# Designing a nanobody against a stress-response A/B barrel protein

The target, a stress-response A/B barrel domain-containing protein from Micrococcaceae: MTDDAENEREISLTRPDYGPGIVRHIVLFRYRDDIDGKDLQEIEQKFHEIQTSKRDGRPYILSIESGAQNSPEGLGQGFHQAYIVSFASQGDRNYYVGEPLITDPALYDPMHHAFKSFITNYISGQESSVLVFDLHVQAPQ

The starting nanobody: QVQLQESGGGLVQAGGSLRLSCAASGSTISRKSMGWYRQAPGKQREFVAISVLDVTLYAGSVKGRFTISRDNAKNTVYLQMNSLEPEDTAVYYCNVLRNFKNYWGQGTQVTVSA

The site centers on the target's helical residues P110 to N121, with K46 and the loop around E99 nearby. Nanobody numbering is sequential, and every swap is in the nanobody. Every structure and binding effect here is a computed prediction, not a measurement.

## 1. R31Y, I50A, Y58K

R31 in CDR1 grazes target D104 to A106. In CDR2, I50 rests on target A114 and Y58 brushes E42, K46 and F118. Is the prediction a gain, loss or wash?

A large loss. No reliable pose emerges, and the cause cannot be pinned on one swap.

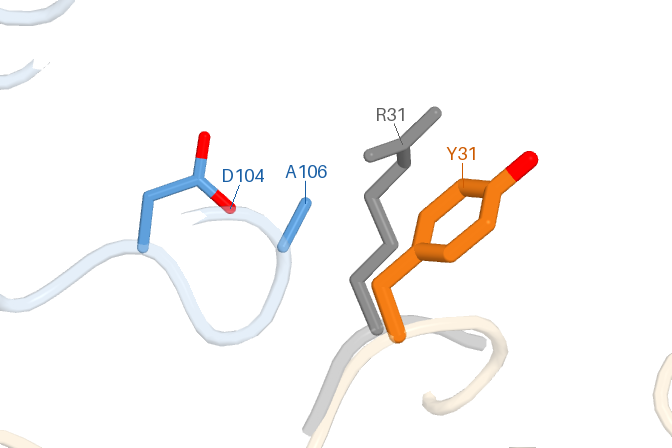
R31Y overlaid on the earlier pose near target D104 and A106, with old side chains gray, new ones orange and target residues blue. Dashes in these pictures mark polar contacts in a single prediction; the text goes by what most predictions agree on, which may be fewer bonds.

## 2. S33K

S33 in CDR1 hydrogen-bonds to target H113. Is S33K predicted to bind less well than the running best?

Yes, far less well, with no dependable pose. Long, charged lysine probably cannot fit where serine does.

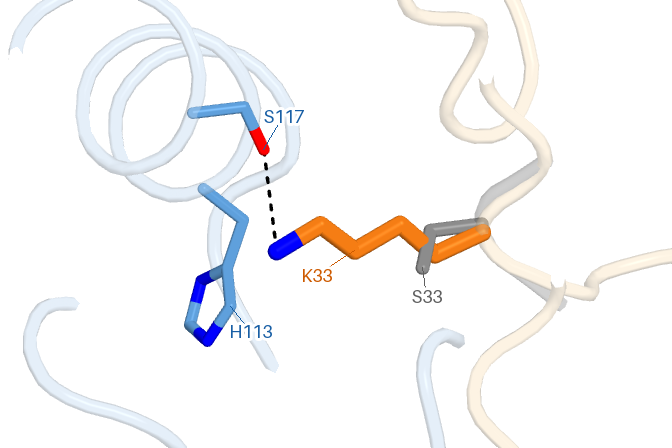
S33K beside target H113 and S117.

## 3. V52I

V52 in CDR2 lies against target P110 and H113. Would ordering V52I give a better predicted binder?

Yes, a better one. Isoleucine keeps both contacts and reaches target Y108, while binder S33 settles against H113. The extra carbon likely fills a gap between these rings. This becomes the running best.

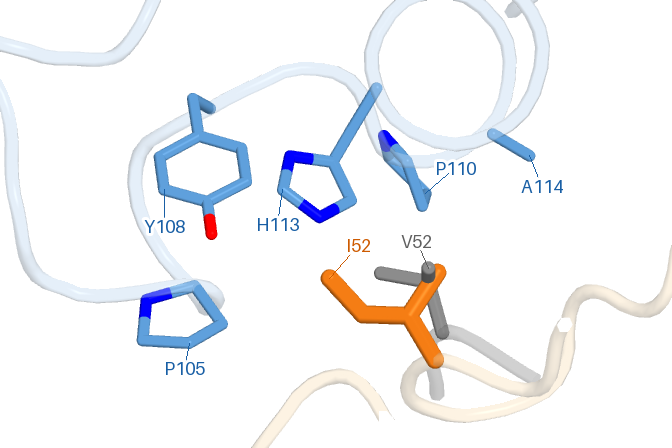
V52I among target Y108, P110 and H113.

## 4. R31K, S33G, F100L

R31 now forms a salt bridge with target D104, S33 bonds to H113, and F100 in CDR3 covers target E99 and P100. Does predicted binding go up, down or stay flat?

Flat, so the running best stays. K31 trades the bridge for contact with P105, G33 hardly reaches H113, and L100 keeps both partners. The lost bonds may be dispensable, or the effects may cancel.

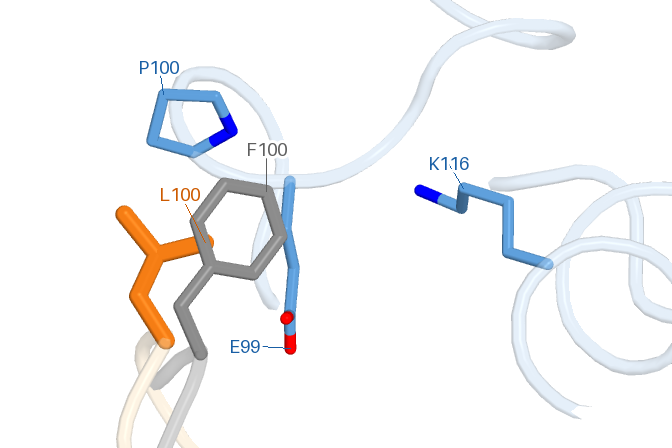
F100L beside target E99, P100 and K116.

## 5. F100W

F100 sits against target E99 and P100. Quick check on tryptophan here: predicted gain, loss or wash?

A large loss, without a trustworthy pose. Since leucine is tolerated in candidate 4, the double ring is probably too bulky.

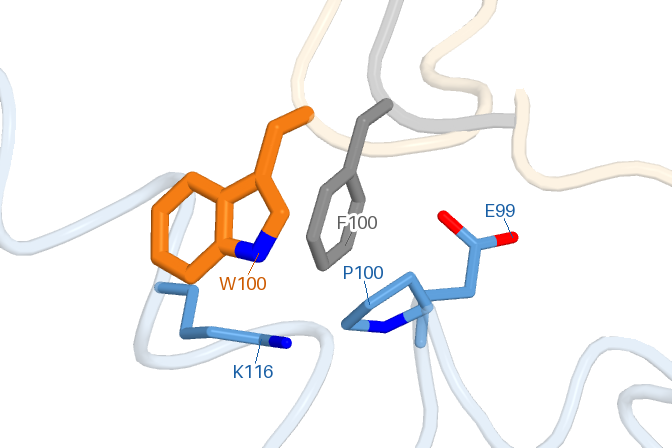
F100W overlaid on the earlier pose near target E99, P100 and K116.

## 6. R31K, L53R, N102H

R31 pairs with target D104, L53 in CDR2 skims P105, and N102 in CDR3 has no lasting contact. Is this candidate expected to bind less well than the running best?

No, better, and all three swaps carry forward. R53 hydrogen-bonds to the backbone of target P105 and Y108 and lies against A106 and P110. H102 bonds to T120, while K31 only grazes P105. Binder Y37 and Y58 gain bonds to target S117 and K46, respectively. The new hydrogen bonds plausibly outweigh the lost bridge, though no swap is isolated.

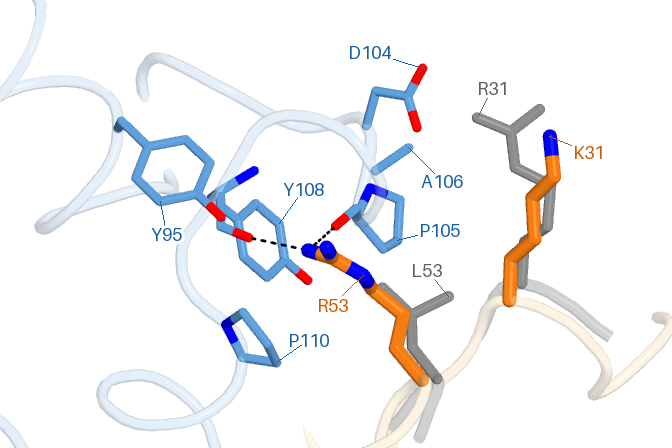
L53R and R31K near target D104, P105, A106, Y108 and P110.

## 7. I50L

I50 touches target A114 and S117. Would ordering I50L give a better predicted binder?

No, a far worse one. Leucine retains only A114, and binder H102 loses its bond to target T120. The two side chains are equal in size, so the branch position probably matters against this helix.

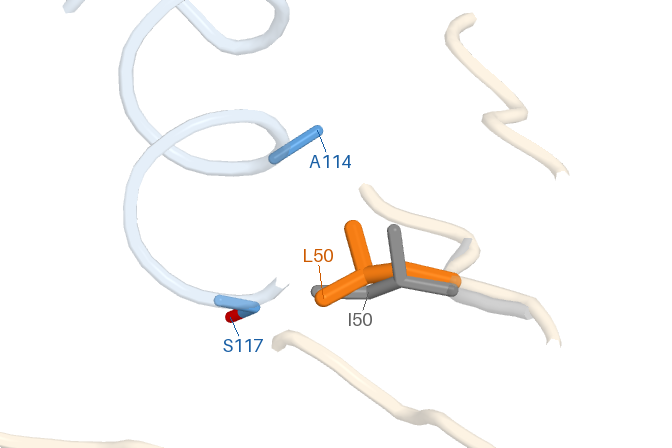
I50L beside target A114 and S117.

## 8. I52H, N95H, R98Y

I52 contacts target Y108, P110 and H113. In CDR3, N95 brushes target S117 and R98 brushes E99. Up, down or flat for predicted binding?

Sharply down. H52 misses Y108, H95 finds no stable partner, and Y98 meets P105. A polar ring may suit position 52 poorly, but any of the swaps could be responsible.

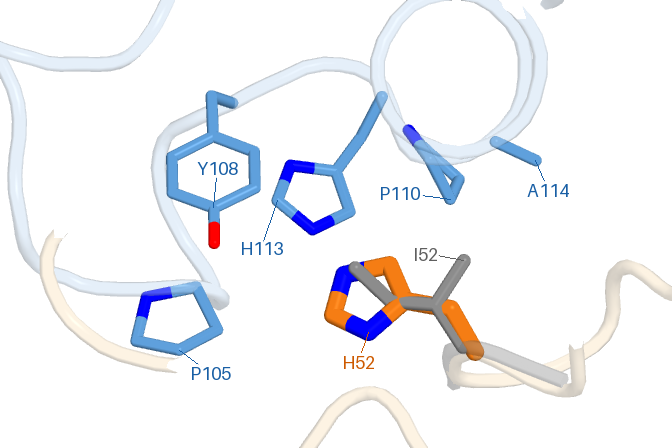
I52H among target Y108, P110 and H113.

## 9. S33D

S33 bonds to and rests against target H113. Is aspartate a predicted gain, loss or wash?

A loss. D33 bonds to both Y108 and H113, but binder I52 leaves Y108 and binder Y37 loses its bonds to target S117. The larger, charged group seems to displace its neighbors.

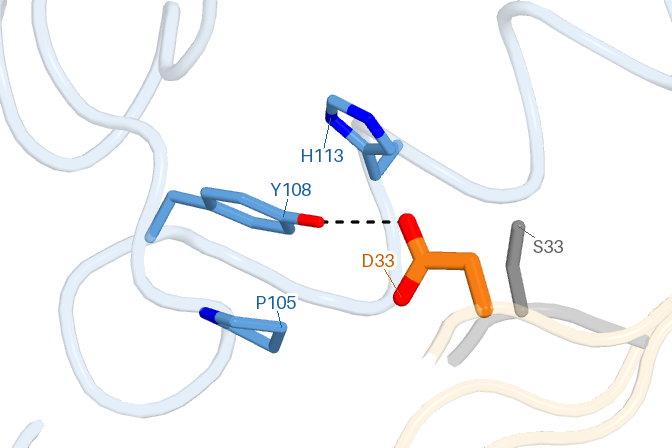
S33D beside target Y108 and H113.

## 10. S33Q

S33 again starts with target H113 as its partner. Is S33Q predicted to bind less well than the running best?

Yes, much less well. Q33 bonds to H113 and S117, but binder Y37 and Y58 each lose a hydrogen bond. Glutamine is neutral, which suggests that size is the main constraint here.

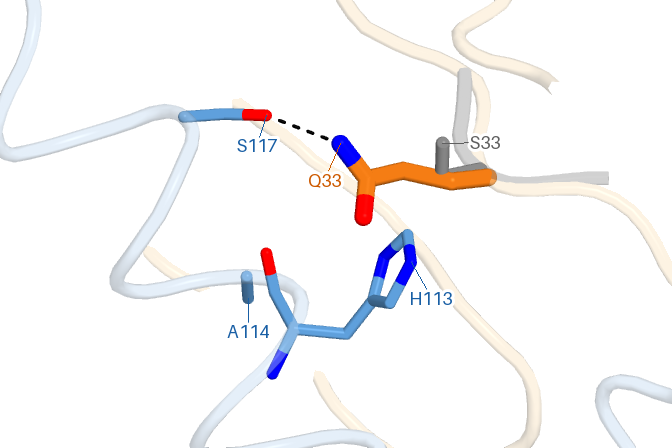
S33Q beside target H113, A114 and S117.

## 11. I52Y

I52 nestles among target Y108, P110 and H113. Would ordering I52Y give a better predicted binder?

No, a much worse one, with no credible pose. A space that suits isoleucine is probably too tight for tyrosine.

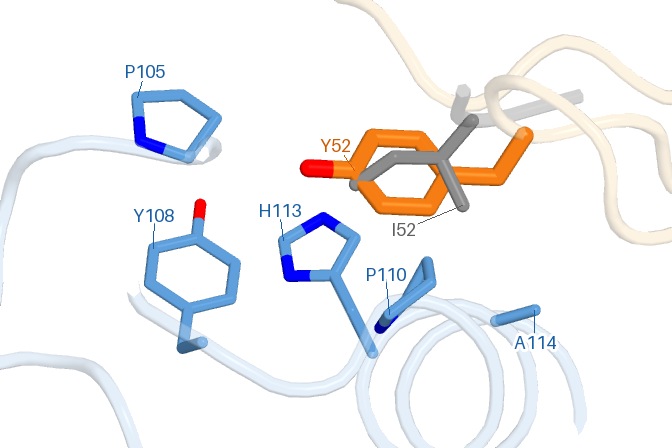
I52Y among target Y108, P110 and H113.

## 12. S33Y, L57R, Y58H

S33 bonds to target H113. In CDR2, L57 touches target K46, A114 and F118, and Y58 makes a backbone hydrogen bond with K46. Does predicted binding go up, down or stay flat?

Far down, and the pose is uncertain. Bulk at 33 and a positive charge beside K46 are both suspects, but their effects cannot be separated.

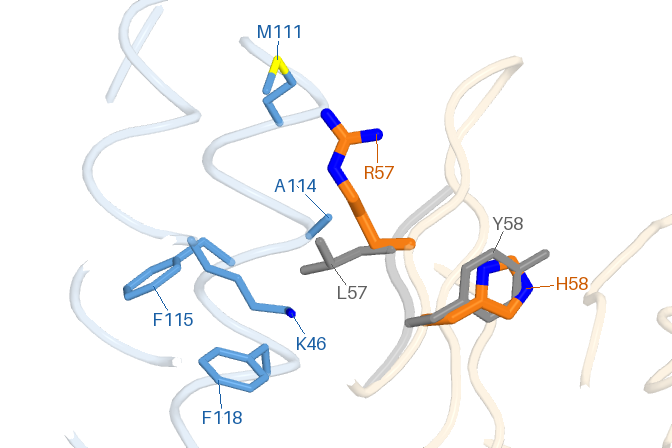
L57R and Y58H overlaid on the earlier pose near target K46, A114 and F118.

## 13. I50T, L57F, A59S

I50 meets target A114 and S117, L57 meets K46, A114 and F118, and A59 in CDR2 grazes E42. Predicted gain, loss or wash?

A large loss. T50 keeps only A114, F57 adds F115, and S59 also brushes F118 and N121. Binder Y37 and Y58 lose their hydrogen bonds. A thinner fit at 50 or crowding at 57 could be shifting the interface.

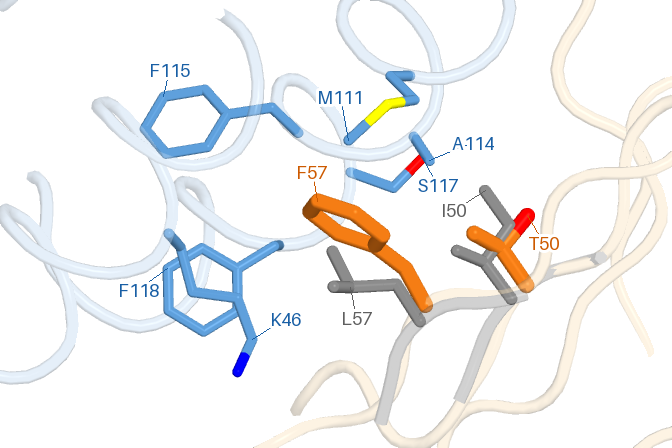
L57F and I50T near target K46, A114, F115, S117 and F118.

## 14. R53I

R53 bonds to the backbone of target P105 and Y108 and contacts A106 and P110. Is R53I expected to bind less well than the running best?

Yes, less well. Isoleucine touches only P105. It lacks arginine's reach and hydrogen-bond donors, which this loop's backbone appears to favor.

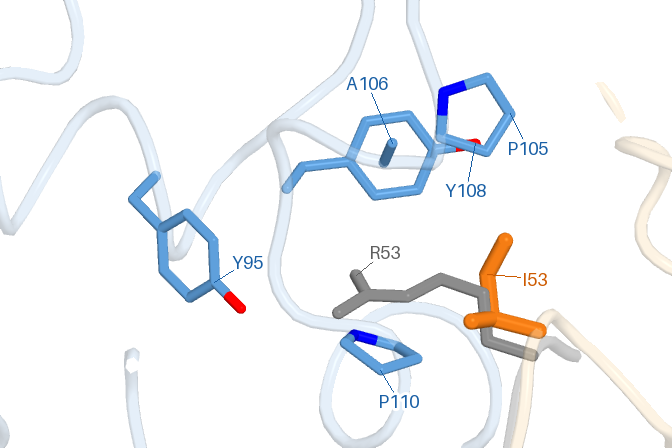
R53I near target P105, A106, Y108 and P110.

## 15. L97F

L97 in CDR3 lies on target H113, K116 and S117. Would ordering L97F give a better predicted binder?

Yes, a far better one, which becomes the running best. F97 keeps those contacts and adds a backbone hydrogen bond with H113. Binder Y37 gains a bond to target T120, and binder F100 moves from target E99 and P100 onto K116. The flat ring likely seats CDR3 more snugly on the helix.

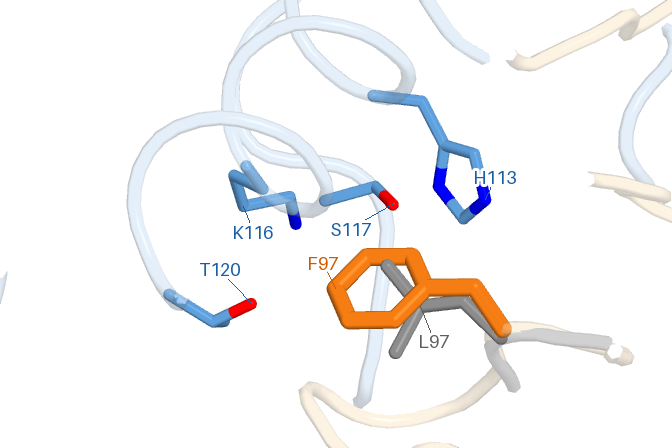
L97F against target H113, K116, S117 and T120.

## 16. A59S

A59 lightly touches target E42 and K46. Up, down or flat for predicted binding?

Flat, and the swap is not kept. Serine makes the same faint contacts, apparently finding no partner for its hydroxyl. This also makes it an unlikely cause of the loss in candidate 13.

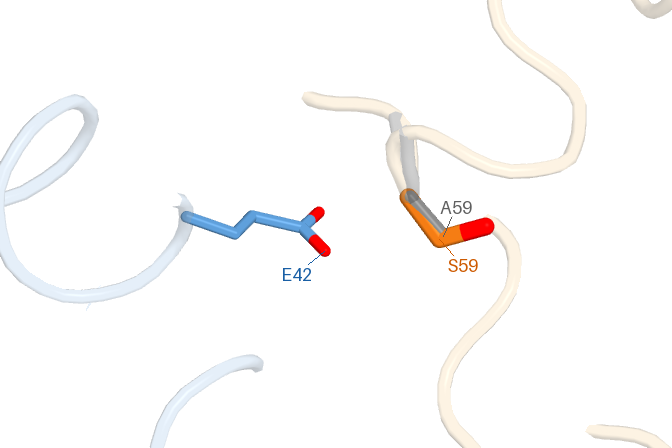
A59S near target E42.

## 17. F97M

F97 covers target H113, K116 and S117, with a backbone hydrogen bond to H113. Is methionine a predicted gain, loss or wash?

A loss. M97 touches the same residues but loses the bond, and binder Y37 and F100 lose hold of target T120. Like leucine, methionine probably lacks the rigid face that organizes this patch.

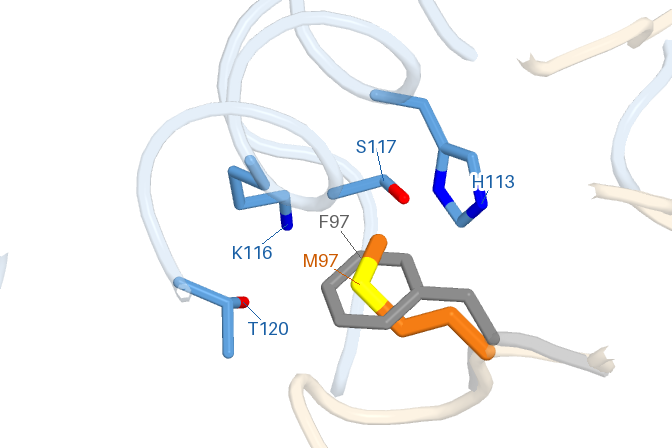
F97M against target H113, K116, S117 and T120.

## What this target wants

Candidate 15 is the overall best, carrying R31K, V52I, L53R, L97F and N102H. It is predicted to bind far better than the start, with a confidently modeled interface.

Its sequence: QVQLQESGGGLVQAGGSLRLSCAASGSTISKKSMGWYRQAPGKQREFVAISIRDVTLYAGSVKGRFTISRDNAKNTVYLQMNSLEPEDTAVYYCNVFRNFKHYWGQGTQVTVSA

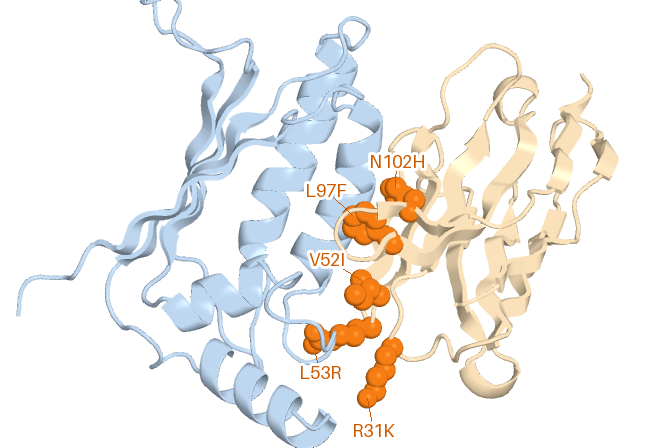
The final complex, with the target pale blue, the nanobody pale orange and changed side chains as orange spheres.

The predictions favor a closely fitted, largely nonpolar surface against the target's helix. In the binder, that means an aromatic ring at 97 over target H113, K116 and S117, isoleucine at 50 against A114, and isoleucine at 52 among Y108, P110 and H113. Binder F47, L57 and F100 extend this surface, though their individual value is less clear.

Around it, the predictions favor hydrogen bonds, especially from arginine at 53 to the target's loop backbone. Binder Y37 and H102 also bond to target T120. Position 33 does best with a small residue, while 59 tolerates alanine or serine.

The swaps to avoid, by prediction, are anything larger than serine at 33, leucine at 50, tyrosine at 52, isoleucine at 53, tryptophan at 100, and trading away the ring at 97. An added hydrogen bond seems to be of little use when it disturbs the neighboring contacts.